# Computational notebook: changing a nanobody against a DUF4286 domain-containing protein

The target is a DUF4286 domain-containing protein from Bacteroidota, and the binder is a nanobody. Residues are numbered sequentially along each chain as shown.

Target sequence: MIVFNTTFHIDETLQDEFIEYILQEFIPMSTKSGILTSARFARIYGSNKDEGLSFAMEFQVETIELLEKWNKEESNYVYNLLMDKFKEKLVGFSTVLQTIDY

Starting binder sequence: QVQLQESGGGLVQAGGSLRLSCAASGQTFSINVMGWFRQAPGKEREFVALILWLTDYTYYADSVQGRFTISRDNAETTVYLQMNSLKPEDTAVYYCAAGRREFSVVAEDYDYWGQGTQVTVSS

Computed backbone of the complex, before any changes:
């Protein structure tokens, strides 16, 4: 199982708009084809004392090859809309994780 | 420490094309994003394009959308800017930039900068 996680940092004044956009637009668009599944969106506690808020945006995907397919075929559209709405106010950090069974 | 070296600038007629290159060296495994900024005489430095290293996502300033293409060669940590349908207003010094903060179009969020390469588009 592959987990695709992005930590977003957004200006605090945009919190409500960002949360609503992620829930109403970003997640549905990102999962439309069924390649990305099991969306989890959460606020990260313990952020620094600087202005701004951090959020975790997580998806699951069965294989690296499927994640690469989603990135090639769908990600530009989804991220372009996100960037067009929040550019200059948004930064992120992405990781790809492989779950370790136990 | 990362060092960035631009190349490929020059003089070109309007409607022409140029391809810029930016080679990164040093601790390049820490780079999450690379991009291009430009600065025309008497103007502020402006965002041109970015590419995310993990996903190959690309984003462009409105002024270059459809004309410029950013791409990369993962094997050599090199980023390219293919500039087509060039206009006199594209004349500027072009700077390669790299950093850790993805999705940023703000110059202050980029940690490493090249020395710049001049692009001049004659009418």
């Amino acid at each position: 199982m592959i987990v695709f996680n992005t930590t977003f940092h957004i200006d605090e004044t945009l919190q409500d708009e960002f949360i609503e956009y992620i829930l109403q637009e970003f997640i549905p668009m990102s999962t439309k084809s069924g390649i990305l599944t099991s969306a989890r969106f959460a606020r990260i506690y313990g952020s620094n004392k600087d202005e701004g808020l951090s959020f975790a945006m997580e998806f699951q995907v069965e294989t690296i090859e499927l994640l690469e397919k989603w990135n090639k075929e769908e990600s530009n559209y989804v991220y372009n809309l996100l960037m067009d709405k929040f550019k200059e106010k948004l930064v992120g950090f992405s990781t790809v994780l492989q779950t370790i069974d136990y | 420490q990362v060092q960035l070296q631009e190349s490929g600038g020059g003089l070109v007629q309007a409607g022409g094309s140029l391809r810029l290159s930016c080679a990164a060296s040093g601790q390049t495994f820490s780079i999450n994003v690379m991009g291009w900024f430009r600065q025309a005489p008497g103007k502020e430095r402006e965002f041109v394009a970015l590419i995310l290293w993990l996903t190959d996502y690309t984003y462009y300033a409105d002024s270059v959308q459809g004309r410029f293409t950013i791409s990369r060669d993962n094997a050599e940590t090199t980023v390219y800017l293919q500039m087509n349908s060039l206009k006199p207003e594209d004349t500027a010094v072009y700077y390669c930039a790299a950093g850790r903060r993805e999705f940023s179009v703000v110059a202050e969020d980029y940690d490493y900068w090249g020395q710049g390469t001049q692009v001049t588009v004659s009418s």

All structures and binding effects described here are computed predictions; nothing was measured.

## Alanine in place of Tyr57, leucine in place of Tyr59

This design changes two tyrosines in the binder's CDR2 loop. Predicted affinity falls sharply, and the starting binder remains the current lead. There, Tyr57 packs against the target's helix residues Asn76, Tyr79, Asn80 and Met83 and hydrogen-bonds to Asn80 and to the backbone of Tyr79. Tyr59 packs on Met83 and hydrogen-bonds to Asp84. Neither alanine nor leucine has a polar side chain to replace those bonds, which may explain the drop. The model gives no reliable placement for the new residues, and the two effects cannot be separated.

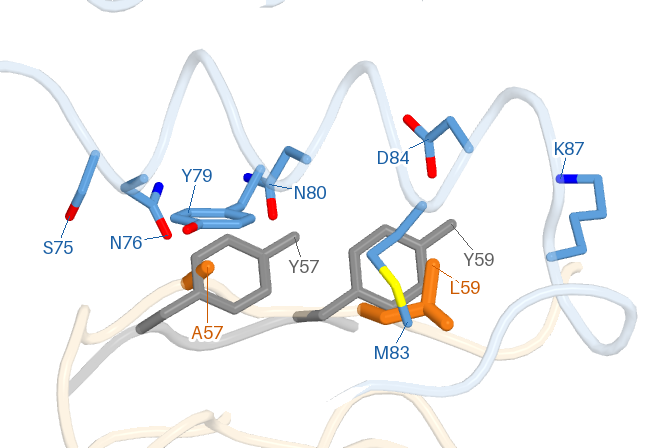
Alanine in place of Tyr57 and leucine in place of Tyr59, near target residues Asn76, Tyr79, Asn80, Met83 and Asp84; the old side chains are gray, the new ones orange and the target's residues blue. Here and below, any dashes link polar atoms that lie close in one sampled model; only those that persist from model to model count as bonds in the text.

## Serine in place of Tyr57, alanine in place of Val106

Here one change falls in CDR2 and the other in CDR3. Together they are predicted to be advantageous, and both are carried forward in a new current lead. Serine gives up most of Tyr57's broad contact, keeping some packing on the target's Tyr79 and gaining a hydrogen bond to Ser75. Val106 had packed on the target's Glu88; alanine hardly reaches it. Next door, the binder's Thr58 now hydrogen-bonds to Asn76 through both its backbone and side chain, and to Asn80 through its backbone. These new polar links may outweigh the lost packing, but the pair does not show which change helps.

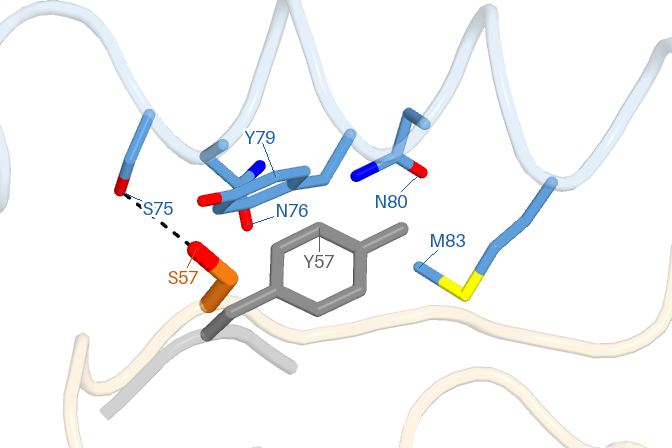
Serine in place of Tyr57, near target residues Ser75, Asn76, Tyr79, Asn80 and Met83.

## Isoleucine in place of Leu52

Position 52 lies in CDR2, at the edge of the contact with the target's helix. Isoleucine is predicted to weaken binding, so the current lead stays. Leu52 only grazes the target's Tyr79, while isoleucine grazes both Tyr79 and Met83. Contacts alone do not explain the loss. The two side chains are equally greasy but differently branched, so shape may matter here.

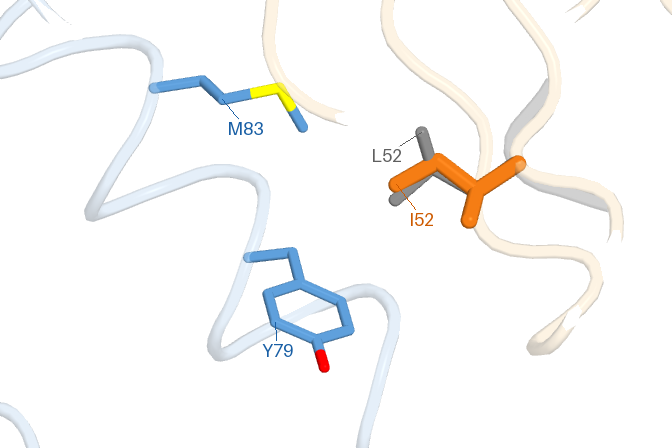
Isoleucine in place of Leu52, near target residues Tyr79 and Met83.

## Alanine in place of Val33

Val33 is in CDR1 and has no steady contact with the target. Predicted affinity is lower with alanine, and the current lead is kept. The new residue does not touch the target either, but nearby contacts shift: the binder's Leu54 loses its packing on Val96 while its backbone gains a hydrogen bond to Asn71. A smaller side chain may support the surrounding loops less well, though the contacts do not prove it.

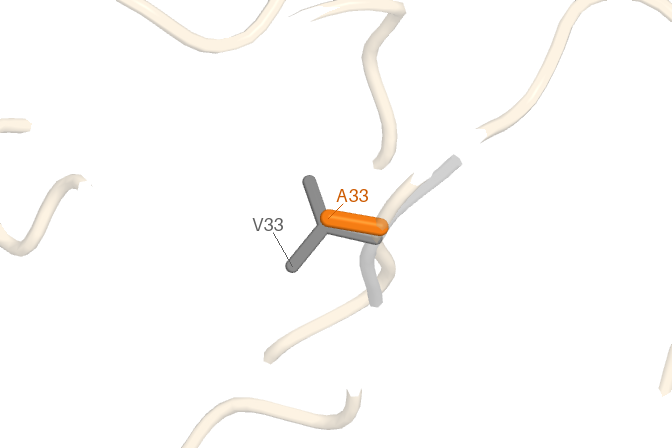
Alanine in place of Val33, with no target residue close enough to be drawn.

## Glutamine in place of Glu102, isoleucine in place of Phe103

These neighbors sit in CDR3, against the target's strands. Changing both is predicted to be severely damaging; the current lead does not move. Glutamine keeps the hydrogen bonds Glu102 made to Gly92 and Ser94, but loses the negative charge. Phe103 had packed on Thr6, Phe8, Tyr79, Met83, Val91 and Gly92, and isoleucine keeps only Tyr79, Met83 and Gly92. The smaller, non-aromatic side chain probably fills this greasy pocket less well, yet the lost charge could also contribute.

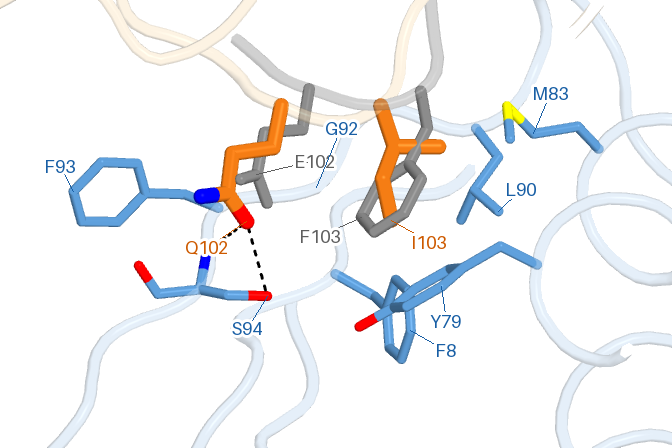
Glutamine in place of Glu102 and isoleucine in place of Phe103, near target residues Phe8, Tyr79, Met83, Gly92 and Ser94.

## Phenylalanine in place of Tyr59, tyrosine in place of Arg101

One change is in CDR2 and one in CDR3. The pair brings a large fall in predicted affinity, so neither is kept. Phenylalanine still packs on the target's Asn80, Met83 and Asp84, but without a hydroxyl it cannot keep Tyr59's hydrogen bond to Asp84. Arg101 had packed on Val91; its tyrosine replacement has only a slight contact with Gly92. The missing hydrogen bond is a plausible cause, but the change at 101 may share the blame.

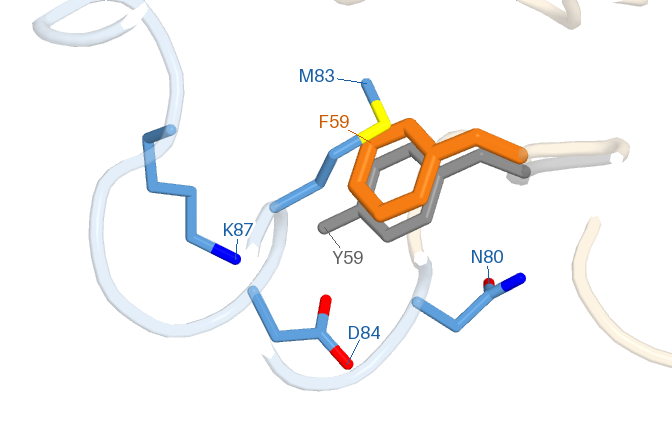
Phenylalanine in place of Tyr59, near target residues Asn80, Met83, Asp84 and Lys87.

## Tyrosine in place of Thr58, arginine in place of Glu102

This design enlarges a CDR2 side chain and reverses a charge in CDR3. It is predicted to weaken binding greatly, leaving the current lead in place. Tyrosine preserves Thr58's hydrogen bonds to Asn76 and Asn80 and adds packing on Asn76. Arginine, by contrast, loses every hydrogen bond Glu102 made to Gly92 and Ser94, and packs on Val91 instead. The binder's Phe103 also leaves Phe8 and Tyr79. The charge reversal looks the likelier problem, although the two changes were not tested apart.

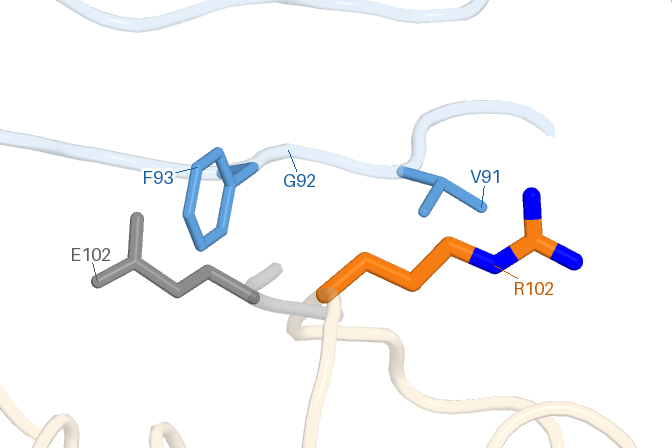
Arginine in place of Glu102, with the old binder laid onto the new pose, near target residues Val91, Gly92 and Phe93.

## Histidine in place of Glu102

Now position 102 changes alone. Histidine is predicted to be highly damaging, and the current lead remains. Glu102 is held by a backbone-to-backbone hydrogen bond with Gly92, while its side chain bonds to Ser94 and that residue's backbone. Histidine loses all of these and only skims Gly92 and Phe93. Losing the acidic side chain's polar links is a reasonable explanation.

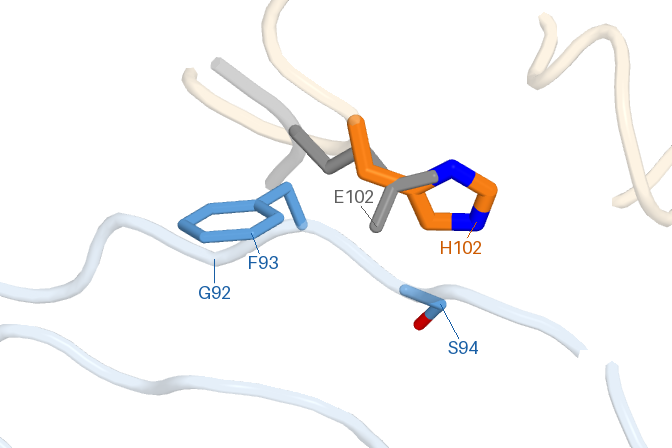
Histidine in place of Glu102, near target residues Gly92, Phe93 and Ser94.

## Phenylalanine in place of Ser57, valine in place of Ala106

Both positions changed earlier receive larger, greasy side chains. Predicted affinity falls, and serine and alanine stay in the current lead. Phenylalanine packs widely on the target's Asn76, Tyr79, Asn80 and Met83, but gives up Ser57's hydrogen bond to Ser75. Valine restores packing on Glu88. More contact therefore does not bring stronger predicted binding; a greasy ring may suit this partly polar helix surface poorly, but the pair leaves the cause open.

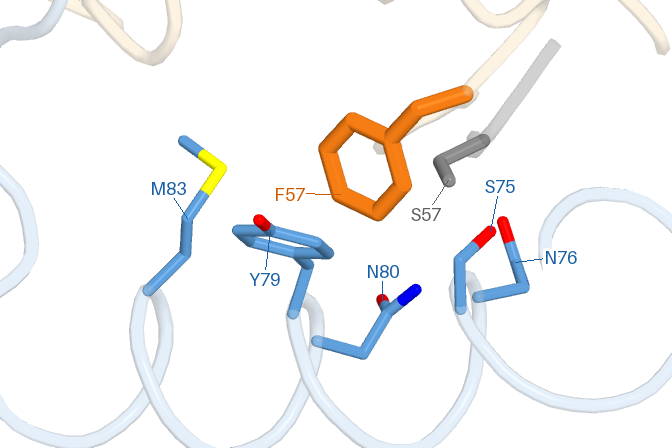
Phenylalanine in place of Ser57, near target residues Ser75, Asn76, Tyr79, Asn80 and Met83.

## Serine in place of Leu54

Leu54, in CDR2, packs on Ser94 and Val96 of a target strand. Serine is predicted to be damaging, so leucine is retained. The short polar replacement makes only faint contact with Asn71 and Ser94. It probably cannot supply the greasy contact that leucine offers Val96.

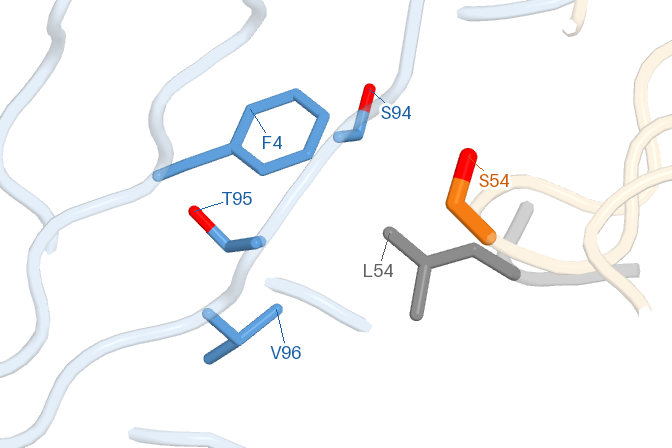
Serine in place of Leu54, near target residues Phe4, Ser94, Thr95 and Val96.

## Phenylalanine in place of Leu52, methionine in place of Asp109

This design enlarges one CDR2 residue and swaps an acidic CDR3 residue for a greasy one. The predicted loss of affinity is large; the current lead stands. Phenylalanine has no steady target contact, while methionine packs on Val91, which Asp109 only brushed. Elsewhere, Glu102 loses its bonds to the backbones of Gly92 and Ser94. That disruption may account for the fall, but which change causes it is unclear.

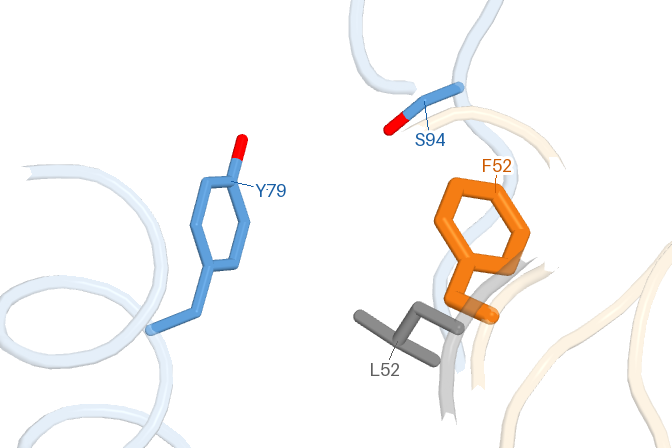
Phenylalanine in place of Leu52, near target residues Tyr79 and Ser94.

## Leucine in place of Thr58, leucine in place of Ala106

Leucine enters both CDR2 and CDR3. The combination is predicted to weaken binding greatly, and neither change is adopted. In the current lead, Thr58 hydrogen-bonds to Asn76 and Asn80, while Ala106 lightly touches Glu88. Leucine's side chain cannot replace threonine's hydrogen bond to Asn76, a possible reason for the loss. The model does not place either leucine reliably, so this remains tentative.

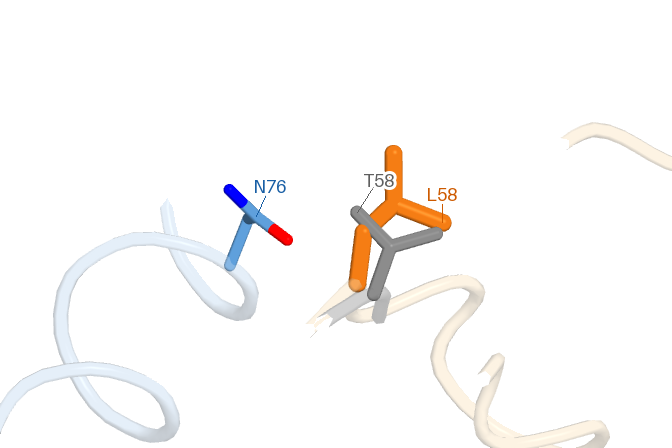
Leucine in place of Thr58, near target residue Asn76.

## Glutamine in place of Leu54, leucine in place of Thr58

Two CDR2 residues exchange character, greasy to polar and polar to greasy. Predicted affinity is much lower, and the current lead is unchanged. Glutamine loses Leu54's packing on Ser94 and Val96, though its backbone hydrogen-bonds to Asn71. Leucine keeps Thr58's backbone bonds to Asn76 and Asn80 but not the side-chain bond to Asn76. Each side chain now seems mismatched to its surroundings; their separate costs are unknown.

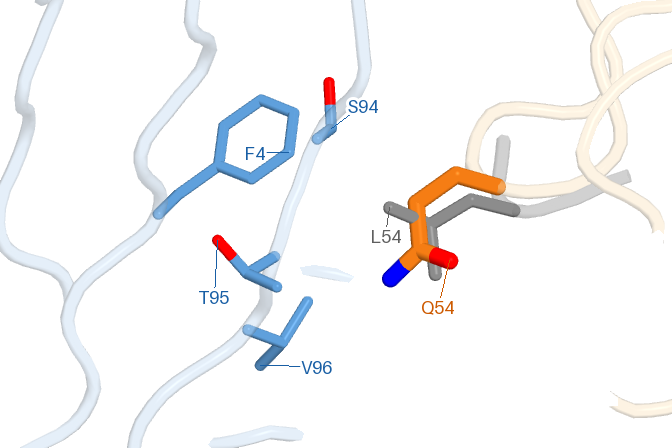
Glutamine in place of Leu54, near target residues Phe4, Ser94, Thr95 and Val96.

## Aspartate in place of Tyr59, glycine in place of Ser104

One change is in CDR2, the other in CDR3. They are predicted to be severely damaging together, so the current lead holds. The binder takes up a different pose, and neither new residue keeps steady contact with the target. Tyr59 had packed on Asn80, Met83 and Asp84 and hydrogen-bonded to Asp84; Ser104 had only brushed Leu90 and Val91. Aspartate would be repelled by the target's like-charged Asp84, a likely factor, but glycine's part cannot be excluded.

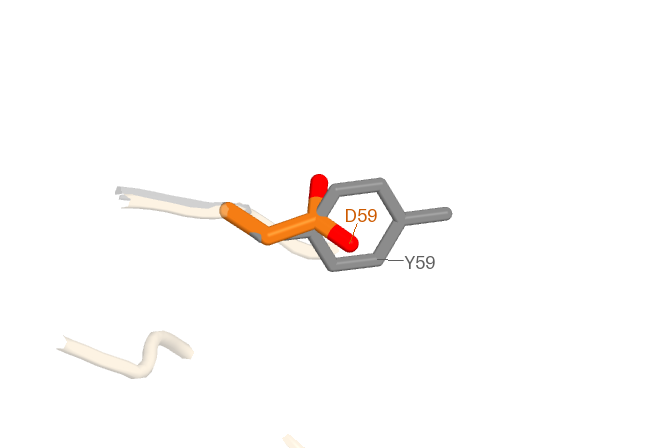
Aspartate in place of Tyr59, with the old binder laid onto the new pose and no target residue close enough to be drawn.

## Alanine in place of Ser104

Position 104 is in CDR3, beside the target's Leu90 and Val91. Alanine alone is predicted to strengthen binding, and it joins serine at 57 and alanine at 106 in the new current lead. Its own contact is slight, limited to Val91. Elsewhere, the binder's Leu52 now packs on Tyr79 and Asp109 packs on Val91. Losing a hydroxyl beside greasy residues may help, though the direct contacts alone would not reveal a gain.

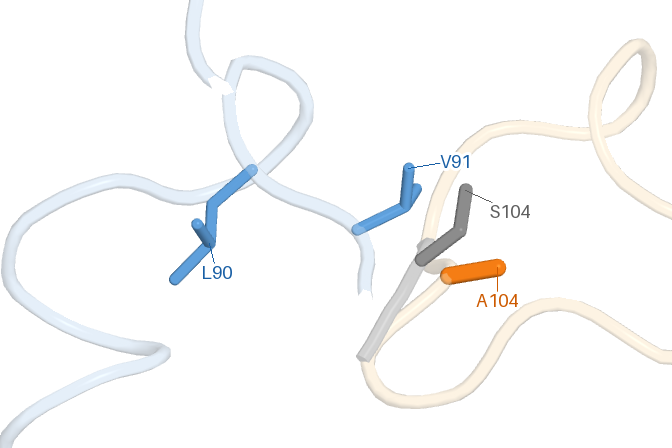
Alanine in place of Ser104, near target residues Leu90 and Val91.

## Lysine in place of Ala106

This CDR3 change places a long, positively charged side chain near the target's Glu88. It is predicted to be tolerated, with affinity about the same, so the current lead is not replaced. Lysine packs on Glu88, which alanine barely meets. Meanwhile Tyr59 loses a hydrogen bond to Lys87, Val105 its packing on Lys87, and Asp109 its packing on Val91. The attraction between opposite charges may be offset by these losses.

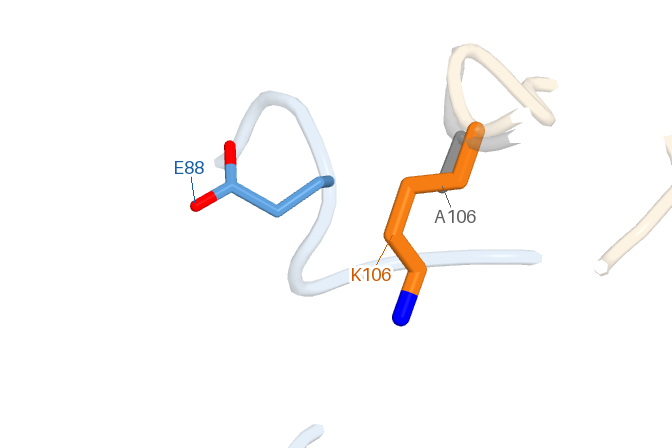
Lysine in place of Ala106, near target residue Glu88.

## Glutamine in place of Tyr59

Here position 59 in CDR2 changes on its own. Predicted affinity drops steeply, and tyrosine is kept. In the current lead, Tyr59 packs on Asn80, Met83 and Asp84 and hydrogen-bonds to Asp84 and Lys87. Glutamine has no steady target contact, and the whole binder shifts to another pose. Being polar is evidently not enough in the model; the aromatic ring probably matters too.

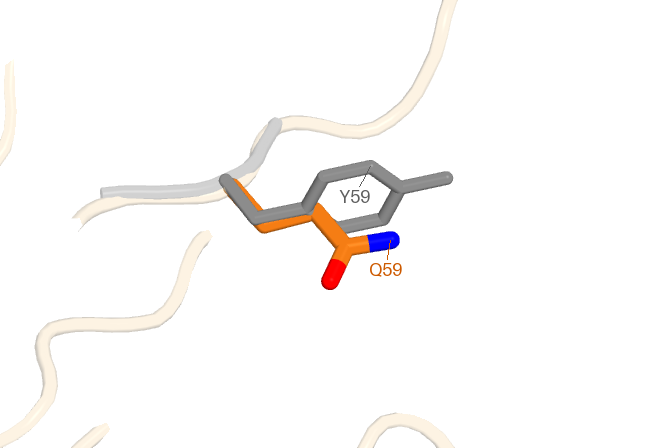
Glutamine in place of Tyr59, with the old binder laid onto the new pose and no target residue close enough to be drawn.

## The final design

The best design carries serine in place of Tyr57, alanine in place of Ser104 and alanine in place of Val106. Its predicted affinity is far higher than that of the starting binder.

Final binder sequence: QVQLQESGGGLVQAGGSLRLSCAASGQTFSINVMGWFRQAPGKEREFVALILWLTDSTYYADSVQGRFTISRDNAETTVYLQMNSLKPEDTAVYYCAAGRREFAVAAEDYDYWGQGTQVTVSS

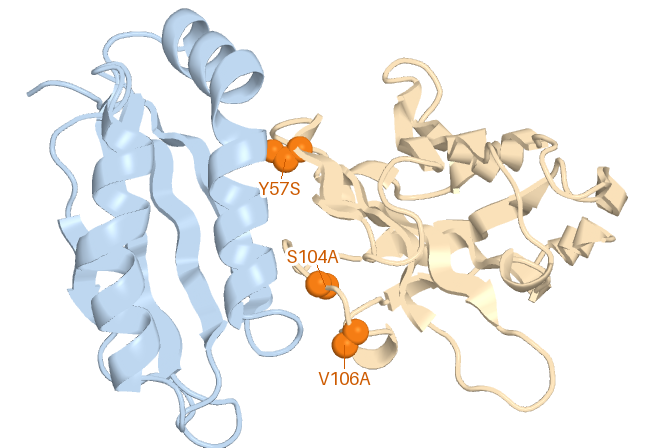
The whole final complex, with the target in pale blue, the binder in pale orange and the side chains that differ from the start as orange spheres.

## What this target wants from a binder

The predictions favor a binder that meets two neighboring surfaces: a helix with polar residues around Tyr79 and Met83, and strands offering both greasy side chains and open backbone.

On the helix side, position 59 wants tyrosine, with its ring and hydroxyl together. Glutamine fails alone, and phenylalanine, leucine and aspartate fail in pairs. Threonine at 58 suits Asn76 and Asn80, though its replacements were always tested alongside another change. Small, polar serine at 57 appears in the best design, while bulkier tyrosine and phenylalanine accompany weaker predictions; position 106 changed each time, so that lesson is provisional.

On the strand side, position 102 wants glutamate. Histidine alone is heavily damaging, and the paired results with arginine and glutamine agree, without proving that charge is essential. Phenylalanine at 103 fills a greasy pocket, but its one replacement was tested in a pair. Leucine at 54 is favored over serine, and alanine at 104 over serine. Position 106 accepts alanine or lysine about equally.

Leucine at 52 and valine at 33 are also worth keeping, even though their direct contacts are slight or absent. Above all, the predictions advise against trading well-placed polar links for greasy bulk, or judging a change by the amount of contact it adds.